Designing a minibinder against a Bacillus coahuilensis DUF1659 protein

The surface covered by the binder on this target, a DUF1659 domain-containing protein from Bacillus coahuilensis, comprised a largely nonpolar helix face, strands bearing tyrosines and a lysine, and the adjoining loops. Every structure and effect described here was computed, and none was measured.

Target sequence: MAQVNLKESKLRLEYGGEINEKGVQKIIAKTYGNIRLNASADDLHVVAQAIASLSSRPLLNVEKSDNFDIL

Starting minibinder, 77 residues: DEDEEDEFLEILKKILKKIKKKEKKKKKKKKKKKKKGKKDLKSMIRSIKKASKLTKQYFGPEEQKKAAEEILELMEE

A model of the two together, with the target as the first chain:
Amino acid sequence: MAQVNLKESKLRLEYGGEINEKGVQKIIAKTYGNIRLNASADDLHVVAQAIASLSSRPLLNVEKSDNFDIL
Amino acid sequence: DEDEEDEFLEILKKILKKIKKKEKKKKKKKKKKKKKGKKDLKSMIRSIKKASKLTKQYFGPEEQKKAAEEILELMEE
Repeated sequence: MAQVNLKESKLRLEYGGEINEKGVQKIIAKTYGNIRLNASADDLHVVAQAIASLSSRPLLNVEKSDNFDIL
Repeated sequence: DEDEEDEFLEILKKILKKIKKKEKKKKKKKKKKKKKGKKDLKSMIRSIKKASKLTKQYFGPEEQKKAAEEILELMEE
């Protein structure tokens, strides 16, 4: 019988970067892998906000990516 | 607690040292205008301590180092 096991969680912060010649803002992504699996979404969001508060770039998005094993 | 926060505390110390060095090199600048920078510095220190605490709680050692390096780099801009 198959089981779904959380293998890895990643936190991705997307910052606004330079604007190119066509007026499109570059997205600068910083991804932090191997985050602790017991972190709630609220806690991770607070971490992302705290990190982003130190940057001069605007924080555009926060994503959490979970990878699972199917055994 | 204190071992993993050391990287963020080191970033804080580096920022304070850079601010002190800029003031020292620019002694001819008016020191009274430093009230503005002092307010921003306290806000930055508070943010660094908060980020350090939270990254220590949820990130592994390698990701803490990565985050600290990126924060230091962003603040130097």

Each variant was built on the baseline, meaning the best design so far, and compared with it. Substitutions were carried forward only where stated.

The first variant, I48V+F59A+L74H, altered the binder's helix 2, the following loop and helix 3. The starting design had no reliable placement on the target, so the old residues had no assignable contacts. Predicted recognition was poorer than in the baseline. The placement remained uncertain, leaving no contacts to explain the result.

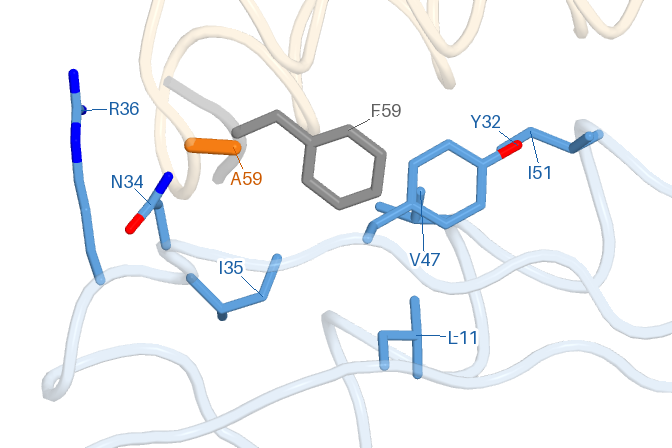
F59A is shown with target Leu11, Tyr32 and Ile35, the old side chain in gray, the new one in orange and target residues in blue. In every panel, a dashed line is a polar contact in that particular model; only those that persist from model to model count as bonds in the text.

F59V+A67F changed the same loop residue and a helix 3 alanine, neither with known partners. Modelled recognition was poorer. No dependable pose emerged, and the two effects could not be separated.

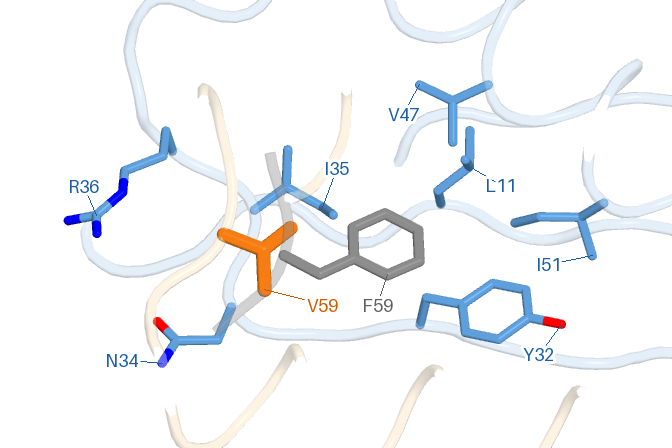
F59V is shown with target Leu11, Tyr32 and Val47.

E70N+I71R replaced an acid and its nonpolar neighbor on helix 3, also without defined contacts. Compared with the baseline, it produced looser predicted binding. There was again no trustworthy interface to interpret.

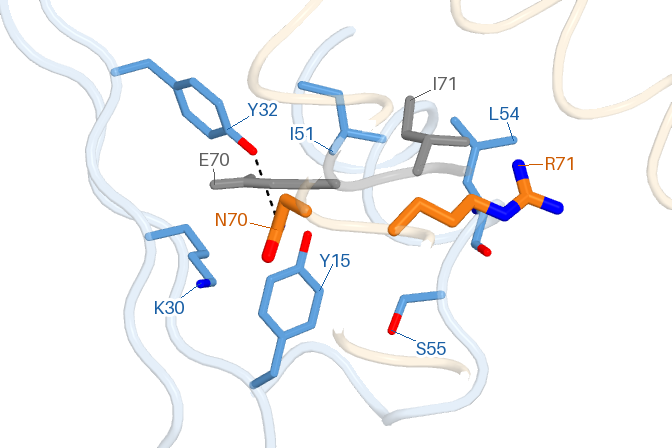
E70N+I71R is shown with target Lys30, Tyr32, Ile51 and Leu54.

F59K+I71R put positive charges at two nonpolar positions of the unplaced binder. With these in place, it was expected to bind worse. Lost hydrophobic surface may have mattered, but the pose was too uncertain to tell.

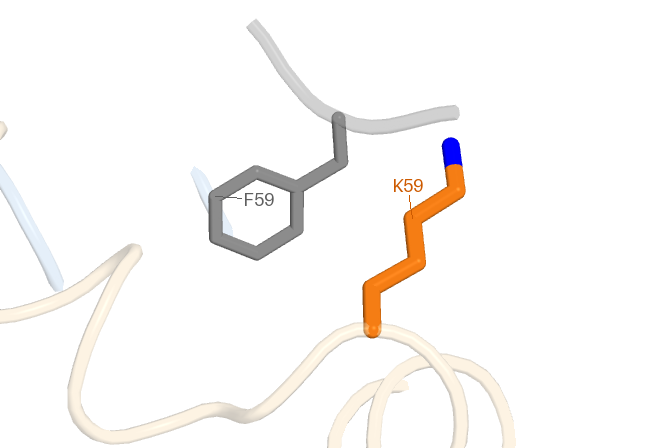
F59K is shown with the old binder laid onto the new pose and no target residue close enough to draw.

S47N+E63M altered polar residues on helices 2 and 3, whose partners were likewise unknown. Predicted binding held about level. The binder still found no settled position.

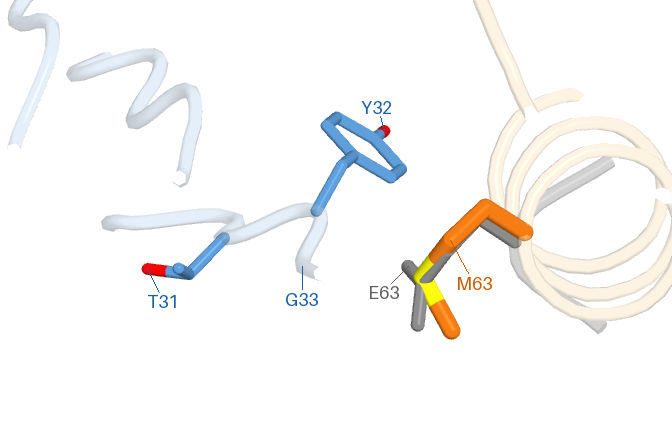
E63M is shown with target Thr31, Tyr32 and Gly33.

T55L+E70D made a helix 2 residue more hydrophobic and shortened a helix 3 acid, neither with established contacts. Predicted recognition improved over the baseline, and both substitutions were kept. The binder now had a credible pose, in which Leu55 grazed target Val47 and Ile51, while Asp70 formed a salt bridge with target Lys30 and a hydrogen bond to Tyr32. Either the nonpolar addition or the polar pairing could have settled it.

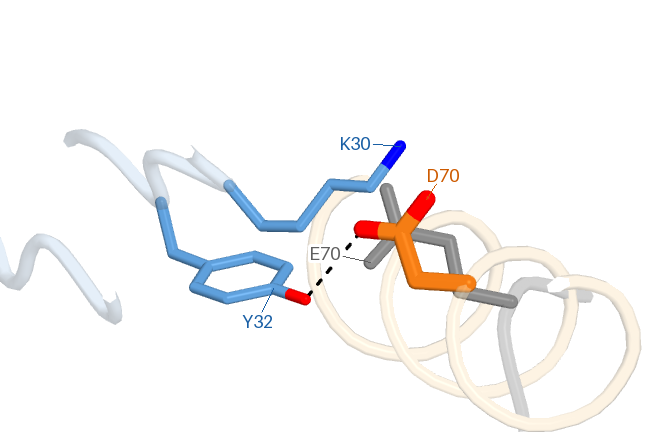
E70D is shown with target Lys30 and Tyr32.

F59I+I71F exchanged side chains between binder Phe59, which rested against target Leu11, Tyr32 and Ile35, and binder Ile71, which met target Ile51 and Leu54. Modelled recognition was poorer. The pose became unreliable despite an unchanged composition, suggesting that shape mattered at one or both sites.

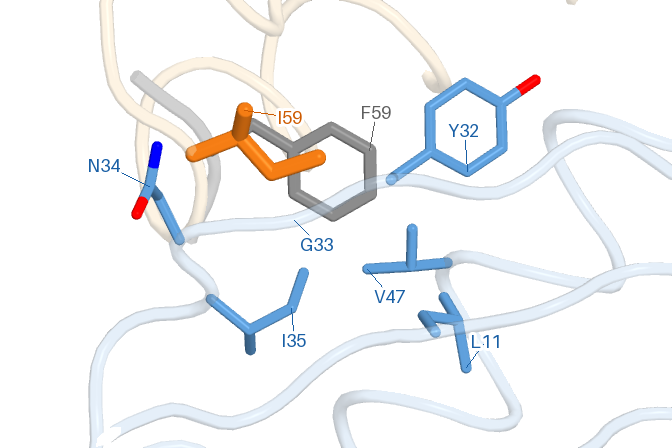
F59I is shown with target Leu11, Tyr32 and Ile35.

F59R+K66T+E77S replaced that same phenylalanine, along with Lys66, which lay against target Tyr32, and Glu77, which brushed target Ser56. It produced far looser predicted binding than the baseline. The binder could no longer be placed with confidence. A charge in the phenylalanine's nonpolar site was a likely cause, though it was not tested alone.

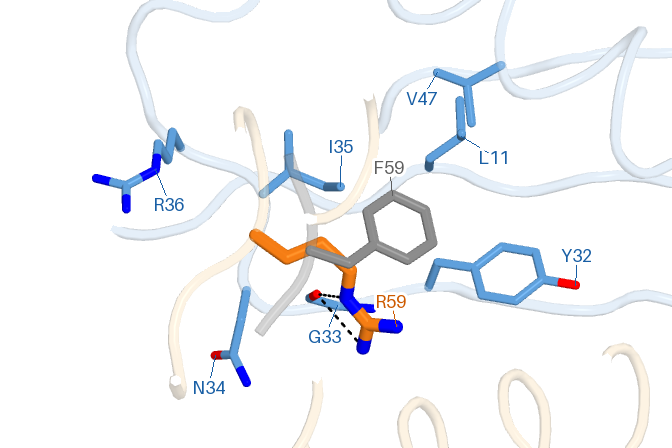
F59R is shown with target Leu11, Tyr32, Ile35 and Arg36.

I48V+D70Y trimmed a residue touching target Leu54 and replaced the aspartate bonded to target Lys30 and Tyr32. This variant was expected to bind about as well as the baseline. Val48 still reached Leu54, and Tyr70 leaned on target Tyr15 and Lys30. The salt bridges from binder positions 70 and 73 disappeared, but aromatic packing and a new hydrogen bond from binder Lys66 to the target Thr31 backbone may have compensated.

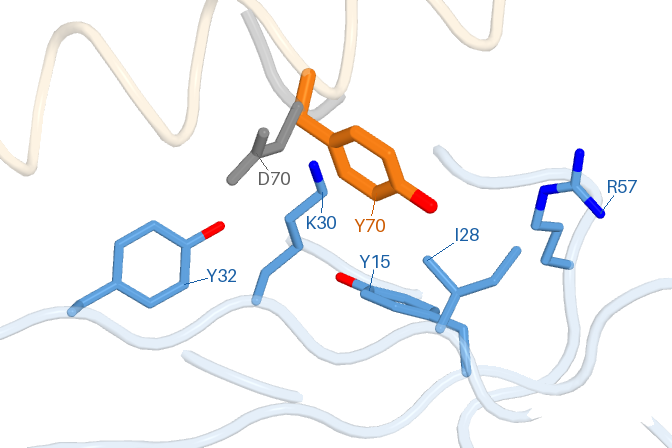
D70Y is shown with target Tyr15, Lys30 and Tyr32.

I48L+E76D reshaped the isoleucine beside target Leu54 and shortened a tail residue with no lasting contact. Predicted binding improved greatly, and this became the baseline. Leu48 kept the same partner and Asp76 stayed free, while binder Ser47, Asp70 and Glu77 gained packing against target Leu54, Tyr32 and Arg57, respectively. Leucine suits helices better than isoleucine does and may have helped seat the binder, but the substituted residues' own contacts did not explain so large a gain.

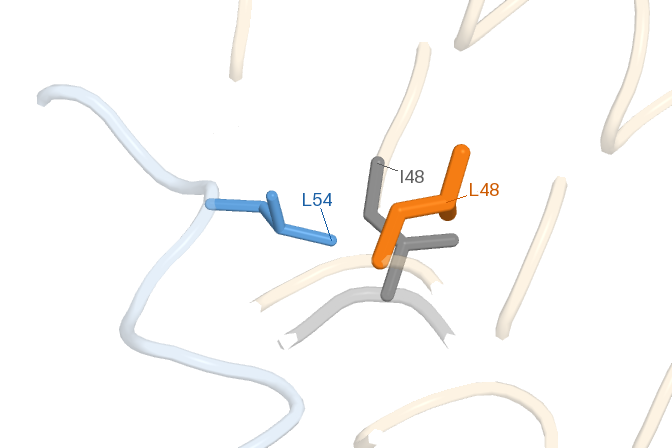
I48L is shown with target Leu54.

I71H+E73F altered the isoleucine lying on target Ile51 and Leu54 and the glutamate paired with target Lys30. Predicted recognition was far poorer than in the baseline. No reliable pose survived, possibly because a polar ring now faced a hydrophobic patch while the lysine lost an acidic partner.

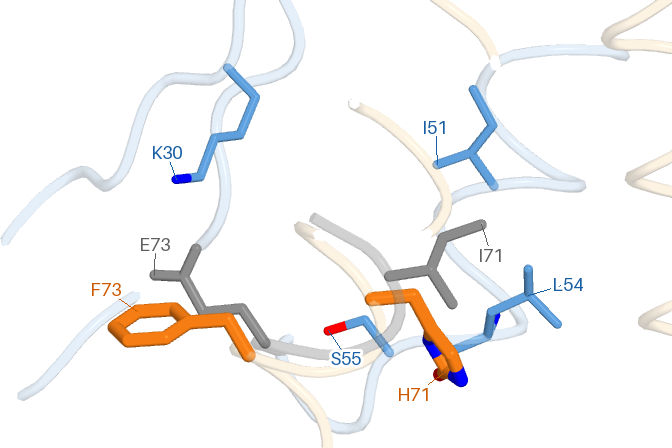
I71H+E73F is shown with target Lys30, Ile51 and Leu54.

S47N+E63Q+E77N introduced three amides. Binder Ser47 had touched target Leu54, Glu63 had rested on target Tyr32 and Gly33, and Glu77 had a salt bridge with target Arg57. Modelled recognition was better, and all three were carried forward. Asn47 met target Ser53, Gln63 added a hydrogen bond to the Gly33 backbone, and Asn77 bonded to Arg57 through its own backbone. The new hydrogen bonds may have outweighed the lost salt bridge.

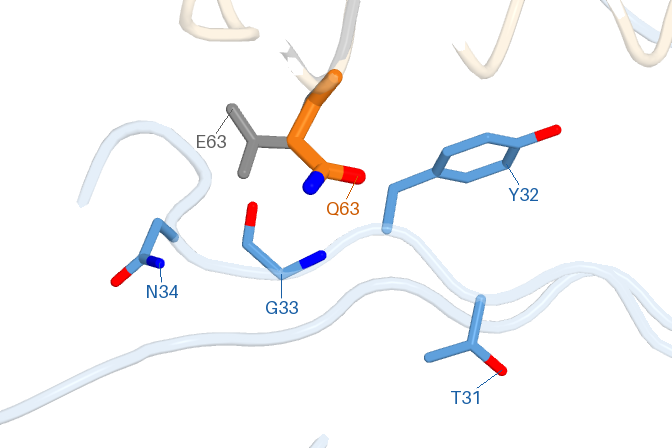
E63Q is shown with target Tyr32 and Gly33.

K30G+A51V changed the binder's own Lys30, a loop residue with no stable target contact, and its Ala51, which sat against target Ala50. The pair produced tighter predicted binding and joined the baseline. Gly30 remained unengaged, whereas Val51 spanned target Ala50, Ile51 and Leu54, and binder Asn47 left target Ser53. Fuller packing on the target helix was the likelier explanation, although a loop effect could not be excluded.

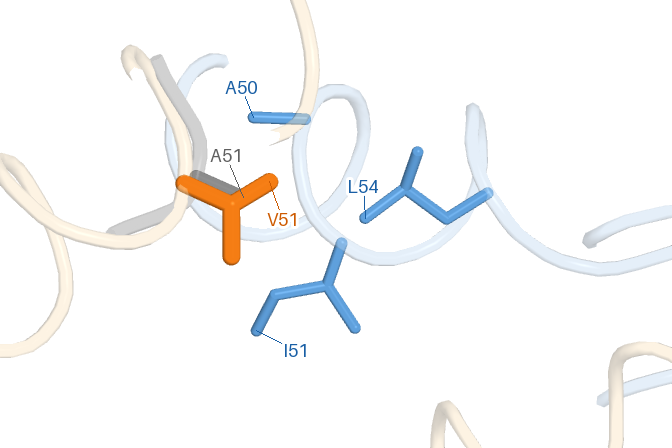
A51V is shown with target Ala50, Ile51 and Leu54.

I19K+A67W+M75Q replaced Ile19 of helix 1, which skimmed target Leu54, Ala67, which lay against target Tyr32, and Met75, whose backbone bonded to target Ser56. The binder was expected to bind far worse. Trp67 reached target Leu13, Tyr32, Val47, Ala48 and Ile51, and Lys19 and Gln75 bonded to the target backbone. However, the pose shifted, bringing helix 1 in as helix 2 lost contacts. The bulky ring may have pried the interface out of its earlier fit.

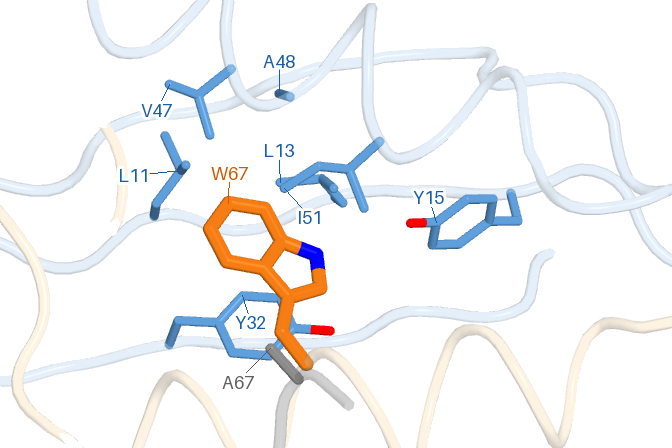
A67W is shown with target Leu13, Tyr32, Val47 and Ile51.

L54I+F59V altered the binder's Leu54, which covered target Val46 and Val47, and Phe59, by then nestled among target Leu11, Tyr32, Ile35, Val47 and Ile51. Predicted binding worsened sharply. Ile54 retained only Val47, and Val59 only Ile35. Valine was probably too small to fill the ring's site, and the branched isoleucine may have added to the cost.

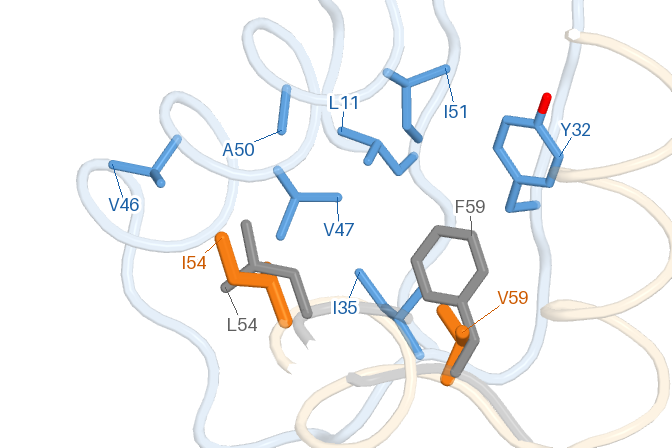
L54I+F59V is shown with target Tyr32, Ile35, Val46 and Val47.

E23A+M44K changed a helix 1 glutamate without a steady partner and a methionine resting on target Leu54. Predicted recognition was about equal to that of the baseline. Ala23 stayed unengaged, and Lys44 hydrogen-bonded to the target Ser53 backbone, perhaps an even trade for the packing.

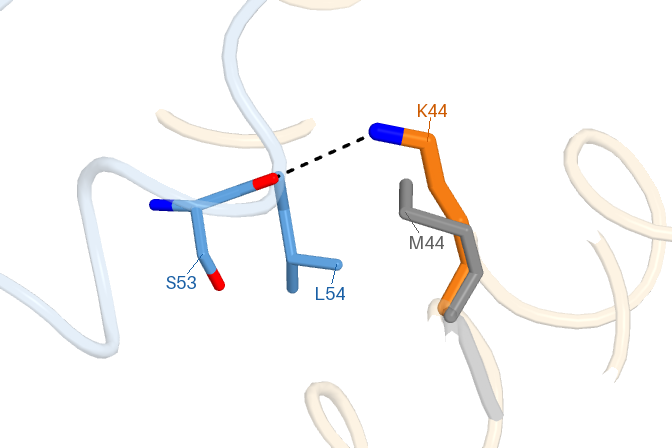
M44K is shown with target Ser53 and Leu54.

D3K+S43I+M44K replaced that methionine again, with two residues that made no persistent contact. Modelled recognition was essentially intact. Lys3 and Ile43 found no partners, and Lys44 only grazed target Ser53 and Leu54. Since the hydrogen bond was absent this time, the simpler inference from both variants was that position 44 contributed little.

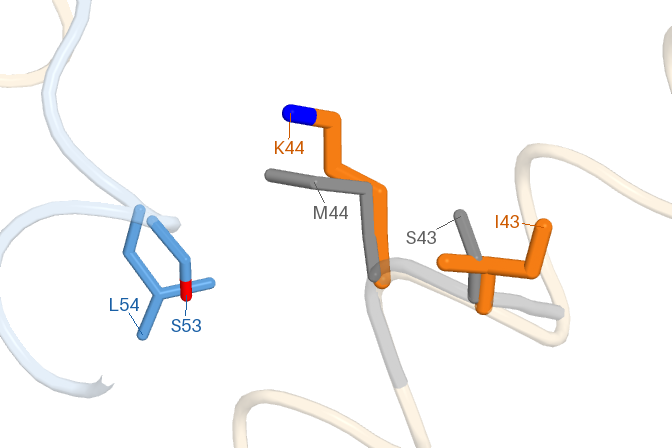
S43I+M44K is shown with target Ser53 and Leu54.

I71T+E73P revisited the isoleucine on target Ile51 and Leu54 and the glutamate bridging to target Lys30. It produced looser predicted binding than the baseline. Thr71 reached only Leu54, and Pro73 had no lasting contact. Reduced packing, the missing salt bridge and proline's tendency to disrupt helices could each have contributed.

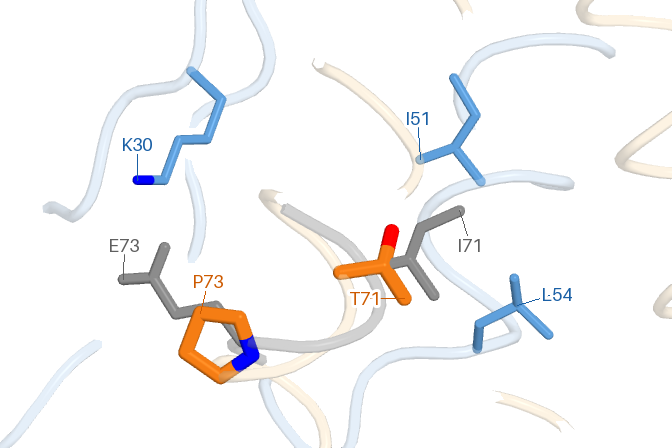
I71T+E73P is shown with target Lys30, Ile51 and Leu54.

L48M+Y58R changed Leu48, then only lightly touching target Leu54, and Tyr58. The tyrosine lay against target Arg36, Ala39, Asp43 and Val47, with a hydrogen bond to Asp43 and a backbone pairing with Arg36. The variant was expected to bind far worse. Met48 packed against Leu54, but Arg58 made only glancing contacts, and binder Leu55 and Phe59 lost some packing. The ring had probably anchored this end of the interface in a way that flexible arginine could not, even near an aspartate.

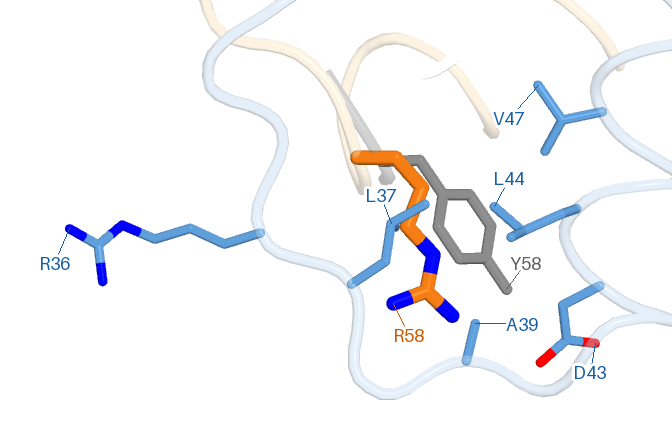
Y58R is shown with target Arg36, Ala39, Asp43 and Val47.

The best design overall was the baseline established by K30G+A51V, carrying K30G+S47N+I48L+A51V+T55L+E63Q+E70D+E76D+E77N. It had a confidently modelled interface and was predicted to bind far better than the start.

Final sequence: DEDEEDEFLEILKKILKKIKKKEKKKKKKGKKKKKKGKKDLKSMIRNLKKVSKLLKQYFGPEQQKKAAEDILELMDN

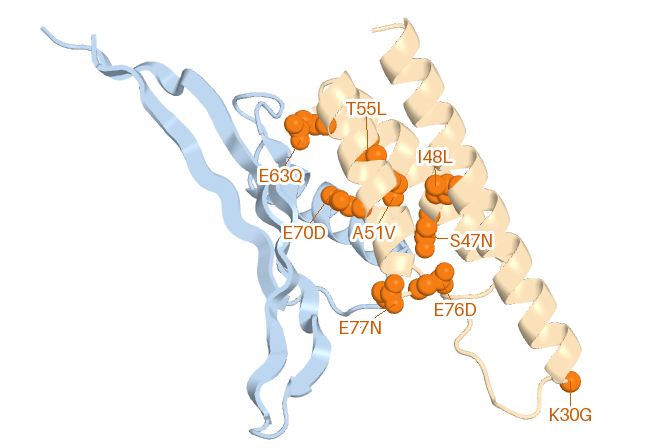
The final complex is shown with the target in pale blue, the binder in pale orange and side chains that differ from the start as orange spheres.

For this target, the predictions favored a close-fitting hydrophobic center supplied by binder helices 2 and 3 and their connecting loop. Aliphatic side chains at binder positions 51, 54, 55 and 71 covered target Val46, Val47, Ala50, Ile51 and Leu54, with leucine at position 48 a possible support. Two aromatics completed it: Phe59 among target Leu11, Tyr32 and Ile35, and Tyr58 beside target Arg36 and Asp43. Every variant replacing Phe59, Ile71 or Tyr58 fared worse, though always alongside other substitutions.

Around that center, the favored design placed a small Ala67 against target Tyr32, hydrogen-bonding side chains at 63 and 66 by the target strand's backbone, and acids at 70 and 73 by target Lys30, although tyrosine at 70 appeared tolerable. Binder Leu74 covered target Tyr15, and the binder's terminal backbone engaged target Ser56 and Arg57. Position 44 accepted lysine with little effect. The predictions argued against shrinking or charging the aromatic anchors, polar residues at 71, great bulk at 67 and proline within helix 3.